The target is the energy transducer TonB from Alishewanella.

Target sequence: MEEARAGGEGCATIEYVVTPDYQLHDVVALDASNRFFAREAKAAILKWQWQQLPAGLLTEPVKLQTRFEFCLETVEGRCDPEQLNARTQCRGDDMLPAVGYRVLVRS

Starting nanobody, numbered sequentially along its chain: EVQLVESGGGLVQAGGSLGLSCSASGLTLGDNINGWYRQAPGKQREFVARINRYGSTRYADTVKGRFTISRDNAKNTVYLQMNSLKPEDTAVYYCSSVPRNWRLYWGQGTLVTVSS

Predicted structure:
């Protein structure tokens, strides 16, 4: 089924475990507005620059939960973190905006 | 833009004390893992101390009992109190901050020189 083009916005909440040597385990989507955003959020976490992090920050494995709010900055301020954080479709206090810019490609 | 700015470095005699500060803009340090690292000439940057977002602290063995990391969330500032300083503590001290998206930020460093 073709993915909906309703502005390319959505959310996902991903749970994951990070070890002191920055290996990722148990990466799962707890919430998502659809499967596309679950995949995008997991991919983002896996692509973070974990191996550039310095030693000493973690002493034991930690379970973390990150909520992504995918938003298109079509109007200045639309994707402000305060406005995105107030959305309720995906749960989690640890929210990251994933702000994109969609260029109109056809007249 | 994100900025971390260290201050408080200088020259101090062995056995003395010095307090370092790291002020942030563009980050809320209370939400982050904040650290101090140091680099002596010709050596790799090494871990000194960190404070996590819950206030839990950790120290390198070489500084335990002499150094204290703390954070003032209202001032958006992290501190490193250094007591009983030794010449081997001479280094450029860098603060670091790691927010929830794990993007590492560094300050520019402040020089601490401990003379005998």
């Amino acid at each position: 089924m073709e993915e909906a083009r309703a502005g390319g916005e959505g959310c996902a909440t991903i749970e994951y475990v990070v070890t002191p040597d920055y290996q990722l385990h148990d990466v799962v989507a707890l919430d998502a507005s659809n499967r596309f955003f679950a995949r995008e959020a997991k991919a983002a976490i896996l692509k973070w620059q974990w191996q550039q992090l310095p030693a000493g920050l973690l002493t034991e494995p930690v379970k973390l939960q990150t909520r992504f709010e995918f938003c298109l900055e079509t109007v200045e301020g639309r994707c402000d973190p305060e406005q995105l954080n107030a959305r309720t479709q995906c749960r989690g206090d640890d929210m990251l905006p994933a702000v994109g810019y969609r260029v109109l490609v056809r007249s | 833009e994100v900025q971390l700015v260290e201050s408080g470095g200088g020259l101090v005699q062995a056995g003395g004390s010095l307090g370092l500060s790291c002020s942030a803009s563009g980050l809320t340090l209370g939400d982050n893992i904040n650290g101090w690292y140091r680099q002596a000439p010709g050596k790799q940057r090494e871990f000194v101390a960190r404070i996590n977002r819950y206030g839990s602290t950790r120290y390198a063995d070489t500084v335990k009992g002499r150094f204290t990391i703390s954070r003032d969330n209202a001032k958006n500032t992290v501190y490193l109190q250094m007591n009983s300083l030794k010449p081997e503590d001479t280094a450029v001290y860098y603060c670091s901050s790691v927010p929830r998206n794990w993007r590492l930020y560094w300050g520019q460093g402040t020089l601490v020189t401990v003379s005998s």

All structures and binding outcomes described here come from computation, and none has been measured.

Q: The starting nanobody is the first parent, the design against which a candidate is compared. What follows from changing its CDR3 asparagine 101 to serine?

A: Predicted binding is reduced. Asn101 rests against the target's Trp48 and Leu96, whereas the shorter serine keeps only Leu96. Losing the tryptophan contact probably accounts for the drop.

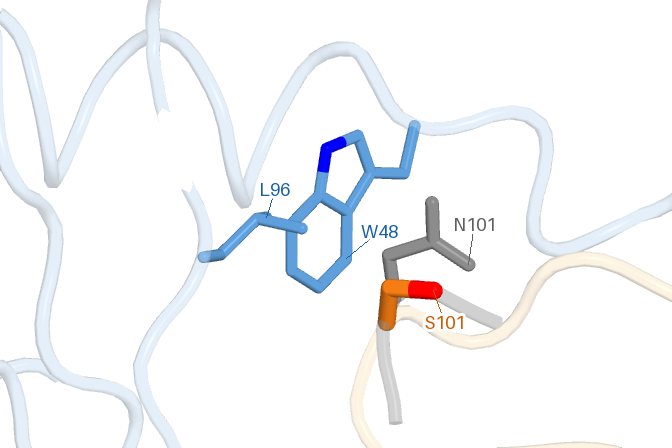
Asparagine 101 to serine near Trp48 and Leu96, with the old side chain gray, the new one orange and target residues blue. Each close-up shows one of several predicted models, with close polar atoms joined by dashes; a bond that most other predictions lack is treated as absent in the text.

Q: What if asparagine 101 to serine is combined with leucine 104 to alanine, also in CDR3?

A: This candidate is a poorer predicted binder than the parent. Ser101 only grazes the target's Trp48 and Leu96. Leu104 lies against the target's Pro54, while alanine merely brushes Gln52, Leu53 and Pro54. Serine alone is already unfavorable, so the alanine's share is unclear.

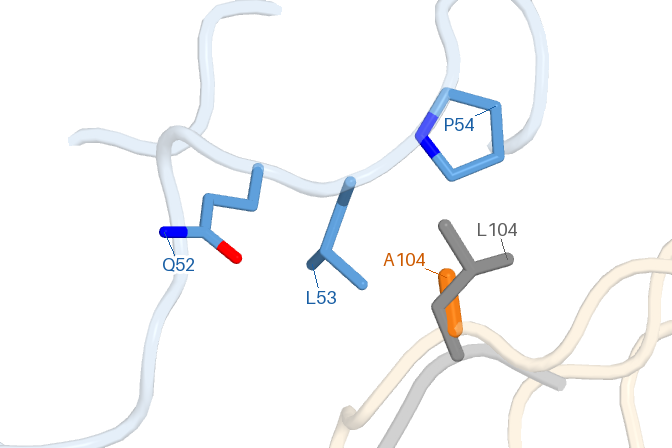
Leucine 104 to alanine, with the target's Gln52, Leu53 and Pro54.

Q: In CDR2, how does arginine 58 to threonine fare?

A: The modelled interaction gets much weaker. Arg58 hydrogen bonds to the backbone of the target's Gly56 and lies against Thr59. With threonine, the nanobody has no reliable placement. A short, branched side chain may be ill suited to lying along this target loop.

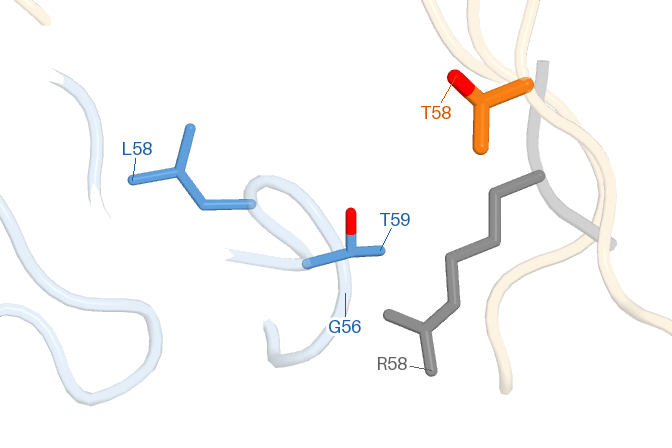
Arginine 58 to threonine, with the target's Gly56, Leu58 and Thr59.

Q: What comes of pairing arginine 53 to methionine in CDR2 with arginine 100 to tyrosine in CDR3?

A: Predicted binding falls sharply. In the parent, Arg53 has no consistent target contact, while Arg100 forms a salt bridge with the target's Asp94. The candidate cannot be positioned with confidence. Removing two positive charges may hurt near that aspartate, but neither substitution is tested alone.

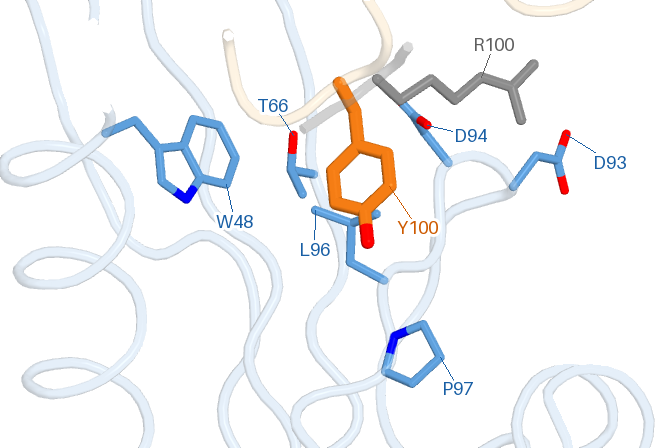
Arginine 100 to tyrosine, overlaid on the parent's pose, with target residues including Trp48, Asp94 and Leu96.

Q: What does arginine 58 to methionine do?

A: Predicted binding is essentially unchanged, and the parent stays. Methionine gives up the hydrogen bond to the target's Gly56 but still leans on Thr59. This suggests that a long, flexible side chain matters more here than the charge or the hydrogen bond.

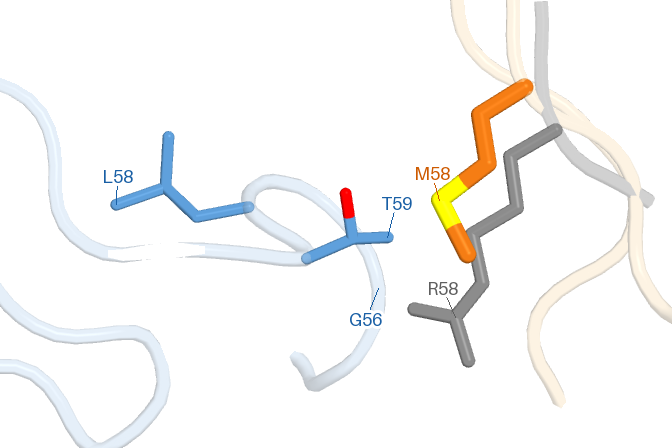
Arginine 58 to methionine, with the target's Gly56, Leu58 and Thr59.

Q: In CDR3, what is the effect of tryptophan 102 to valine?

A: It is predicted to weaken binding greatly. Trp102 nestles among the target's Trp48, Trp50, Leu53, Leu58 and Leu64, and with valine no dependable binding mode emerges. Valine is hydrophobic too, but probably far too small to fill this aromatic and aliphatic pocket.

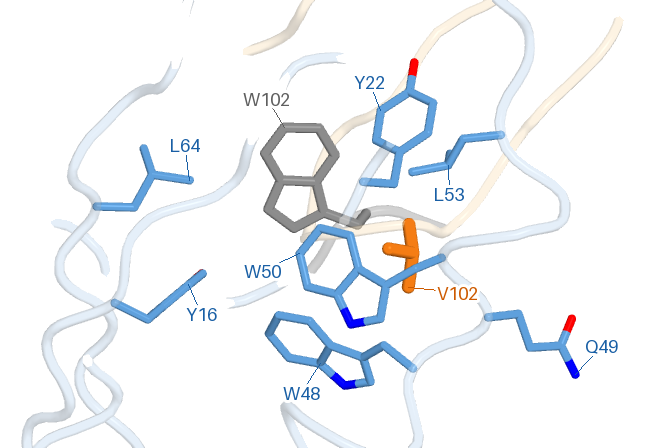
Tryptophan 102 to valine, overlaid on the parent's pose, with target residues including Trp48, Trp50, Leu53 and Leu64.

Q: How about arginine 50 to asparagine in CDR2, together with tryptophan 102 to tyrosine?

A: The result is a far poorer predicted binder. The parent's Arg50 lies against the target's Leu57 and hydrogen bonds to its backbone, while Trp102 occupies the hydrophobic pocket. The candidate's placement is uncertain. Asparagine has less reach and tyrosine a smaller, more polar ring, so either or both could be responsible.

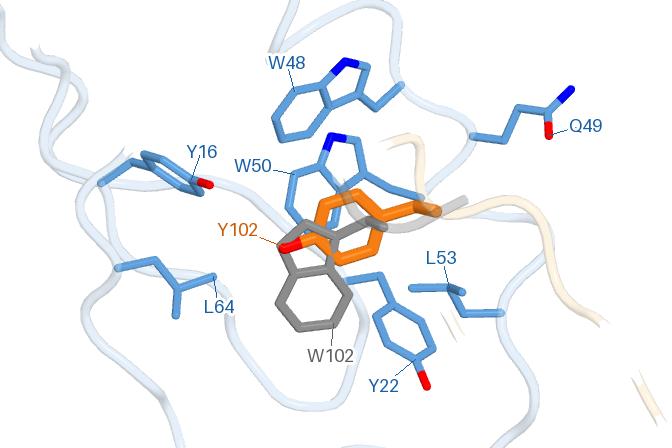
Tryptophan 102 to tyrosine, with target residues including Trp48, Trp50, Leu53 and Leu64.

Q: What happens with arginine 58 to asparagine?

A: Predicted binding is greatly reduced. No trustworthy arrangement replaces the one in which Arg58 meets the target's Gly56 and Thr59. Asparagine resembles threonine in being short and polar, and apparently neither can stand in for the long chain of arginine or methionine.

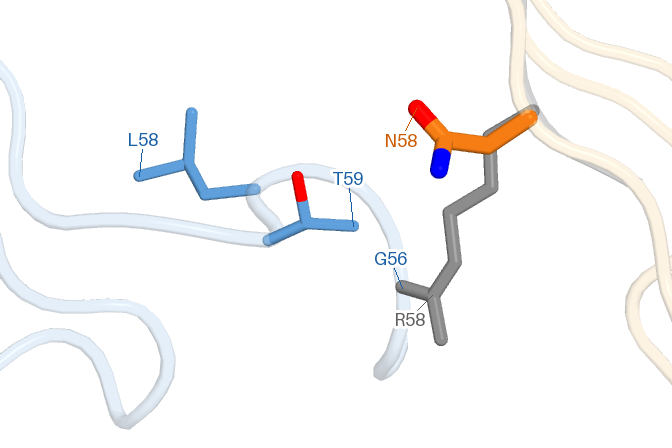
Arginine 58 to asparagine, with the target's Gly56, Leu58 and Thr59.

Q: Where does leucine 104 to phenylalanine lead?

A: The modelled interaction becomes far weaker, with no settled position for the nanobody. Leu104 shares the target's Pro54 with the binder's framework residues Tyr37 and Trp106. A rigid aromatic ring may crowd that cluster, although this is only an inference.

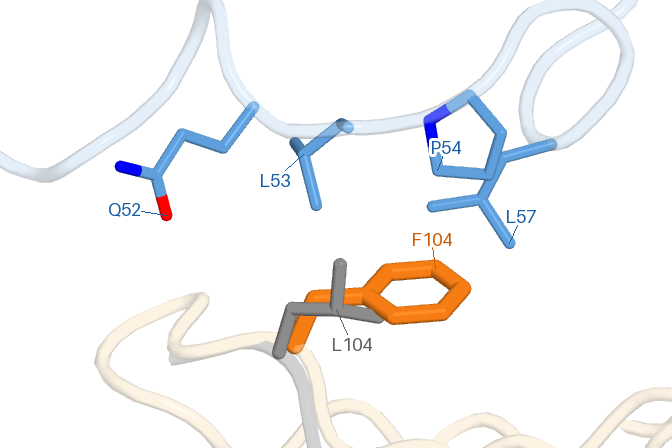
Leucine 104 to phenylalanine, with the target's Gln52, Leu53, Pro54 and Leu57.

Q: A candidate carries arginine 50 to phenylalanine and asparagine 101 to lysine. How does it compare?

A: The pair is predicted to weaken binding severely, and the complex is left ill defined. Phenylalanine cannot supply Arg50's hydrogen bond to the target's Leu57 backbone. Lysine brings a charge where Asn101 meets the target's nonpolar Trp48 and Leu96. The two effects cannot be separated.

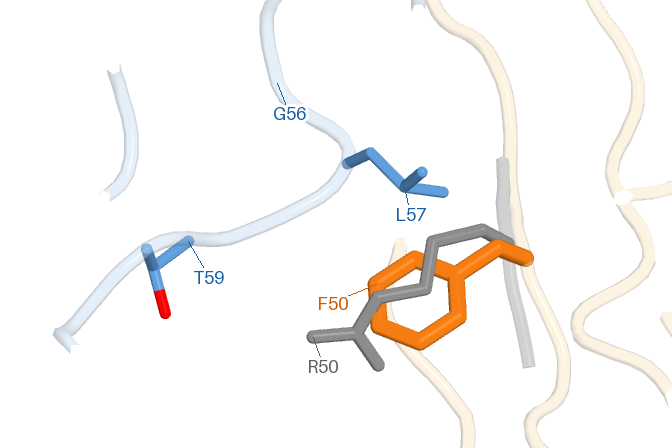
Arginine 50 to phenylalanine, with the target's Gly56, Leu57 and Thr59.

Q: What results from two CDR3 substitutions, valine 98 to glutamate and tryptophan 102 to lysine?

A: Predicted binding drops steeply. Val98 touches the target's Leu53 and Leu57, and Trp102 sits in the neighboring pocket. The candidate finds no convincing fit. Both substitutions put charges against hydrophobic surface, which is generally costly, though their individual contributions are unknown.

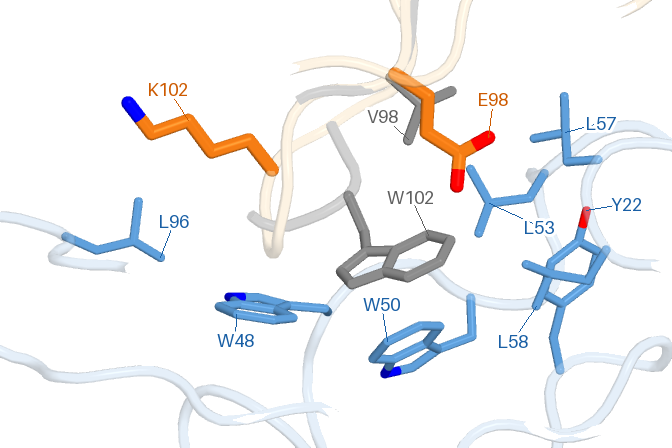
Valine 98 to glutamate and tryptophan 102 to lysine, overlaid on the parent's pose, with target residues including Trp50, Leu53 and Leu57.

Q: How does arginine 100 to lysine fare?

A: Predicted binding is improved, and this candidate becomes the parent. Like arginine, Lys100 lies against the target's Asp94 and forms a salt bridge with it. The contacts are the same, so they do not explain the gain.

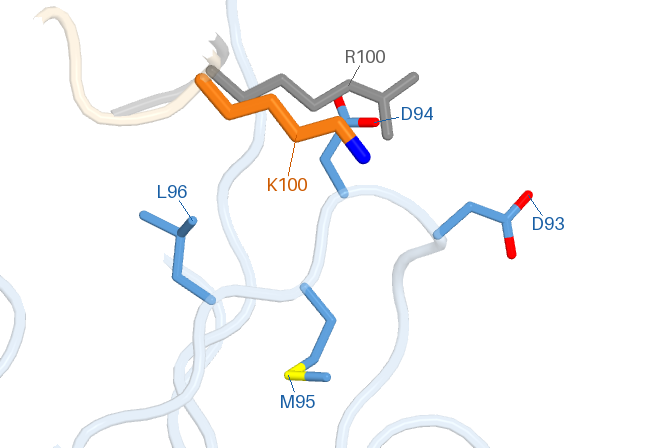
Arginine 100 to lysine, with the target's Asp93, Asp94, Met95 and Leu96.

Q: On this parent, what follows from arginine 58 to lysine plus lysine 100 to isoleucine?

A: The pair is predicted to strengthen binding greatly, and both substitutions pass into the new parent. Lys58 keeps the contact with the target's Thr59 but lets go of Gly56. Ile100 gives up the salt bridge, yet still touches the target's Asp94 and now reaches Leu96. The binder's Trp102 also gains a hydrogen bond to the target's Tyr16. Added hydrophobic contact at Leu96 is a plausible benefit, but neither substitution can be credited alone.

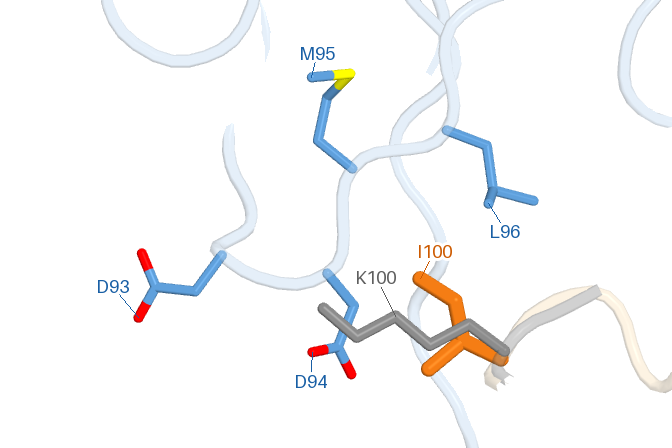
Lysine 100 to isoleucine, with the target's Asp93, Asp94, Met95 and Leu96.

Q: What about isoleucine 100 to leucine together with asparagine 101 to histidine?

A: This is a much poorer predicted binder, and its orientation on the target is unresolved. In the parent, Ile100 contacts the target's Asp94 and Leu96, and Asn101 contacts Trp48 and Leu96. Leucine branches differently and histidine is bulkier, so either might disturb this patch.

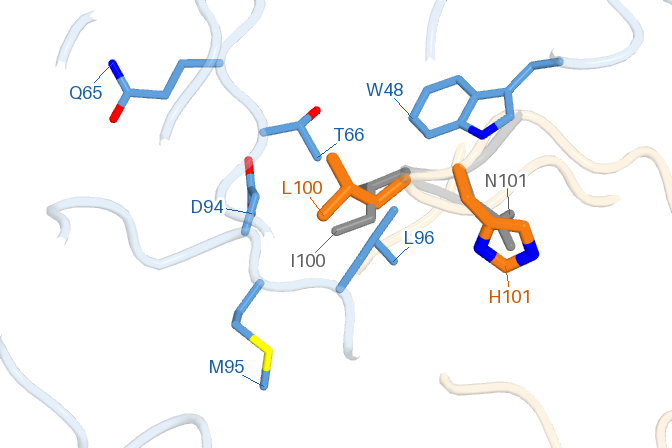
Isoleucine 100 to leucine and asparagine 101 to histidine, with target residues including Trp48, Asp94 and Leu96.

Q: What does asparagine 101 to proline do?

A: The modelled interaction weakens markedly. Asn101's contacts with the target's Trp48 and Leu96 give way to an uncertain placement. Proline restricts the backbone and removes its amide hydrogen, which could distort CDR3 right beside Trp102.

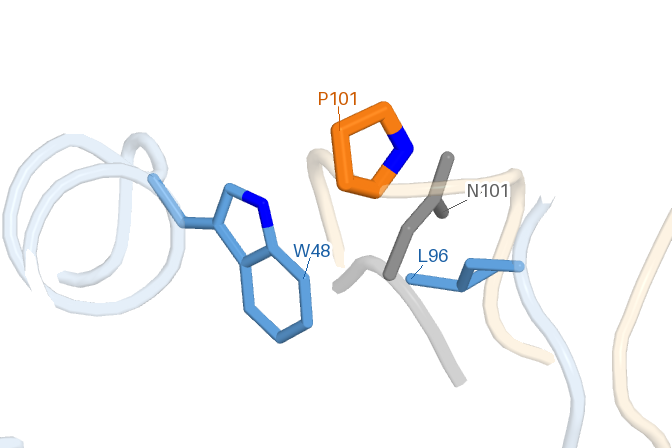
Asparagine 101 to proline, with the target's Trp48 and Leu96.

Q: How do arginine 53 to phenylalanine and valine 98 to isoleucine fare together?

A: Predicted binding is sharply reduced, with no credible docked arrangement. In this parent, Arg53 forms a salt bridge with the target's Asp94, and Val98 touches Leu53. Phenylalanine cannot pair with the aspartate, and isoleucine adds bulk where space may be limited. Either could contribute.

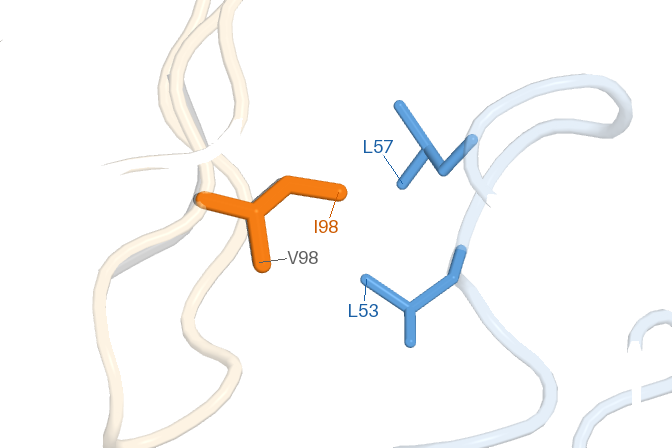
Valine 98 to isoleucine, overlaid on the parent's pose, with the target's Leu53 and Leu57.

Q: In CDR1, what is the effect of isoleucine 33 to threonine?

A: It is predicted to weaken binding substantially. Ile33 presses against the target's Leu57, and with threonine the nanobody has no secure placement. Threonine keeps the branching but is smaller and polar, suggesting that this leucine needs a nonpolar partner.

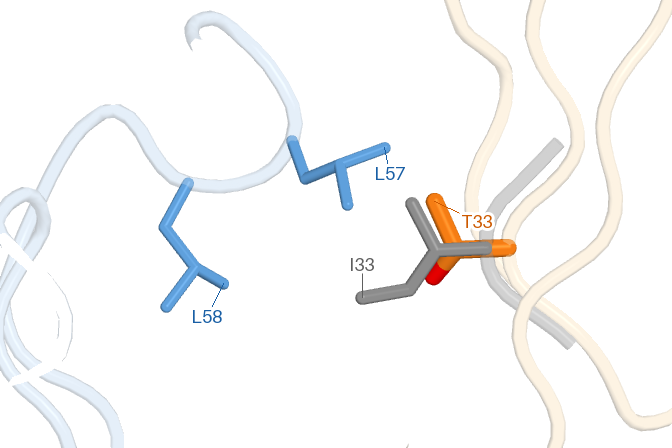
Isoleucine 33 to threonine, with the target's Leu57 and Leu58.

Q: What comes of lysine 58 to alanine combined with isoleucine 100 to arginine?

A: Predicted binding is reduced. Ala58 only skims the target's Thr59, against which lysine rests. Arg100 regains the salt bridge with the target's Asp94 but loses Leu96, and the binder's Arg53 loses its own bridge to Asp94. One ion pair thus seems to replace another while other contacts thin out, though the cost cannot be assigned to either substitution. Alanine's drop is milder than those for threonine and asparagine, so length may not be all that matters at position 58.

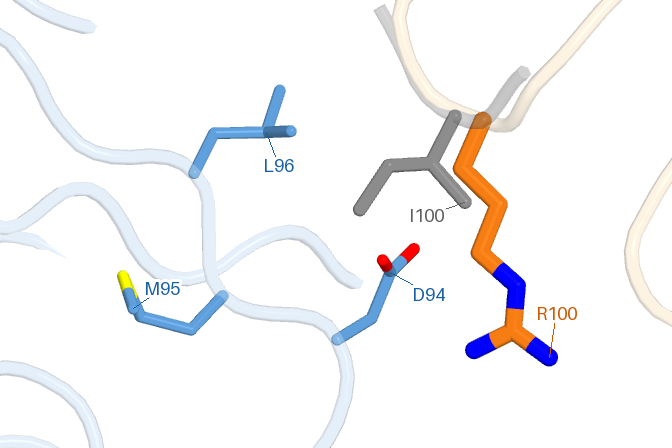
Isoleucine 100 to arginine, with the target's Asp94, Met95 and Leu96.

The best design overall carries arginine 58 to lysine and arginine 100 to isoleucine, the latter by way of lysine. It is a far better predicted binder than the start, and its interface is modelled with confidence.

Final sequence: EVQLVESGGGLVQAGGSLGLSCSASGLTLGDNINGWYRQAPGKQREFVARINRYGSTKYADTVKGRFTISRDNAKNTVYLQMNSLKPEDTAVYYCSSVPINWRLYWGQGTLVTVSS

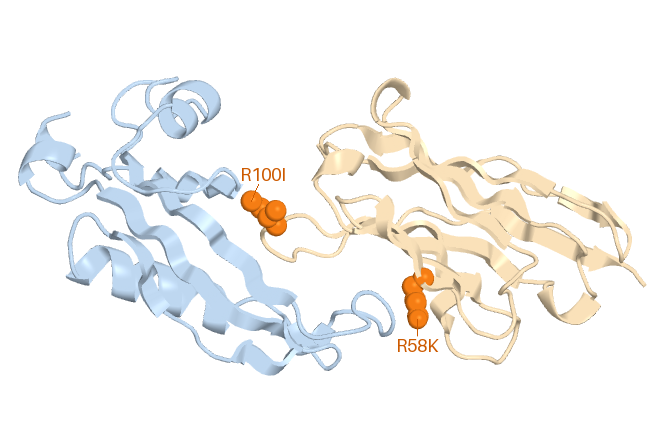
The final complex, with the target pale blue, the binder pale orange and side chains that differ from the start as orange spheres.

For this target, the predictions favor tryptophan at binder position 102, filling the pocket of Trp48, Trp50, Leu53, Leu58 and Leu64 and hydrogen bonding to Tyr16. They also favor nonpolar cover over the target's loop from Leu53 to Leu57, supplied by the binder's Ile33, Val98 and Leu104 and the framework aromatics Tyr37, Phe47 and Trp106. The binder's Arg50 adds hydrogen bonds to the target's Leu57 backbone and Thr59.

Binder position 58 does best with a long, flexible side chain against the target's Thr59, and position 101 with asparagine against Trp48 and Leu96. At position 100, lysine is preferred to arginine, and the best combination pairs Ile100 with Lys58, leaving the binder's Arg53 to bridge to the target's Asp94.

The predictions argue against shrinking Trp102, short polar residues at 33 or 58, phenylalanine at 104, and serine or proline at 101. Replacing Arg50 or Arg53 and putting charges against the hydrophobic surface also look unfavorable, though that evidence comes only from paired substitutions.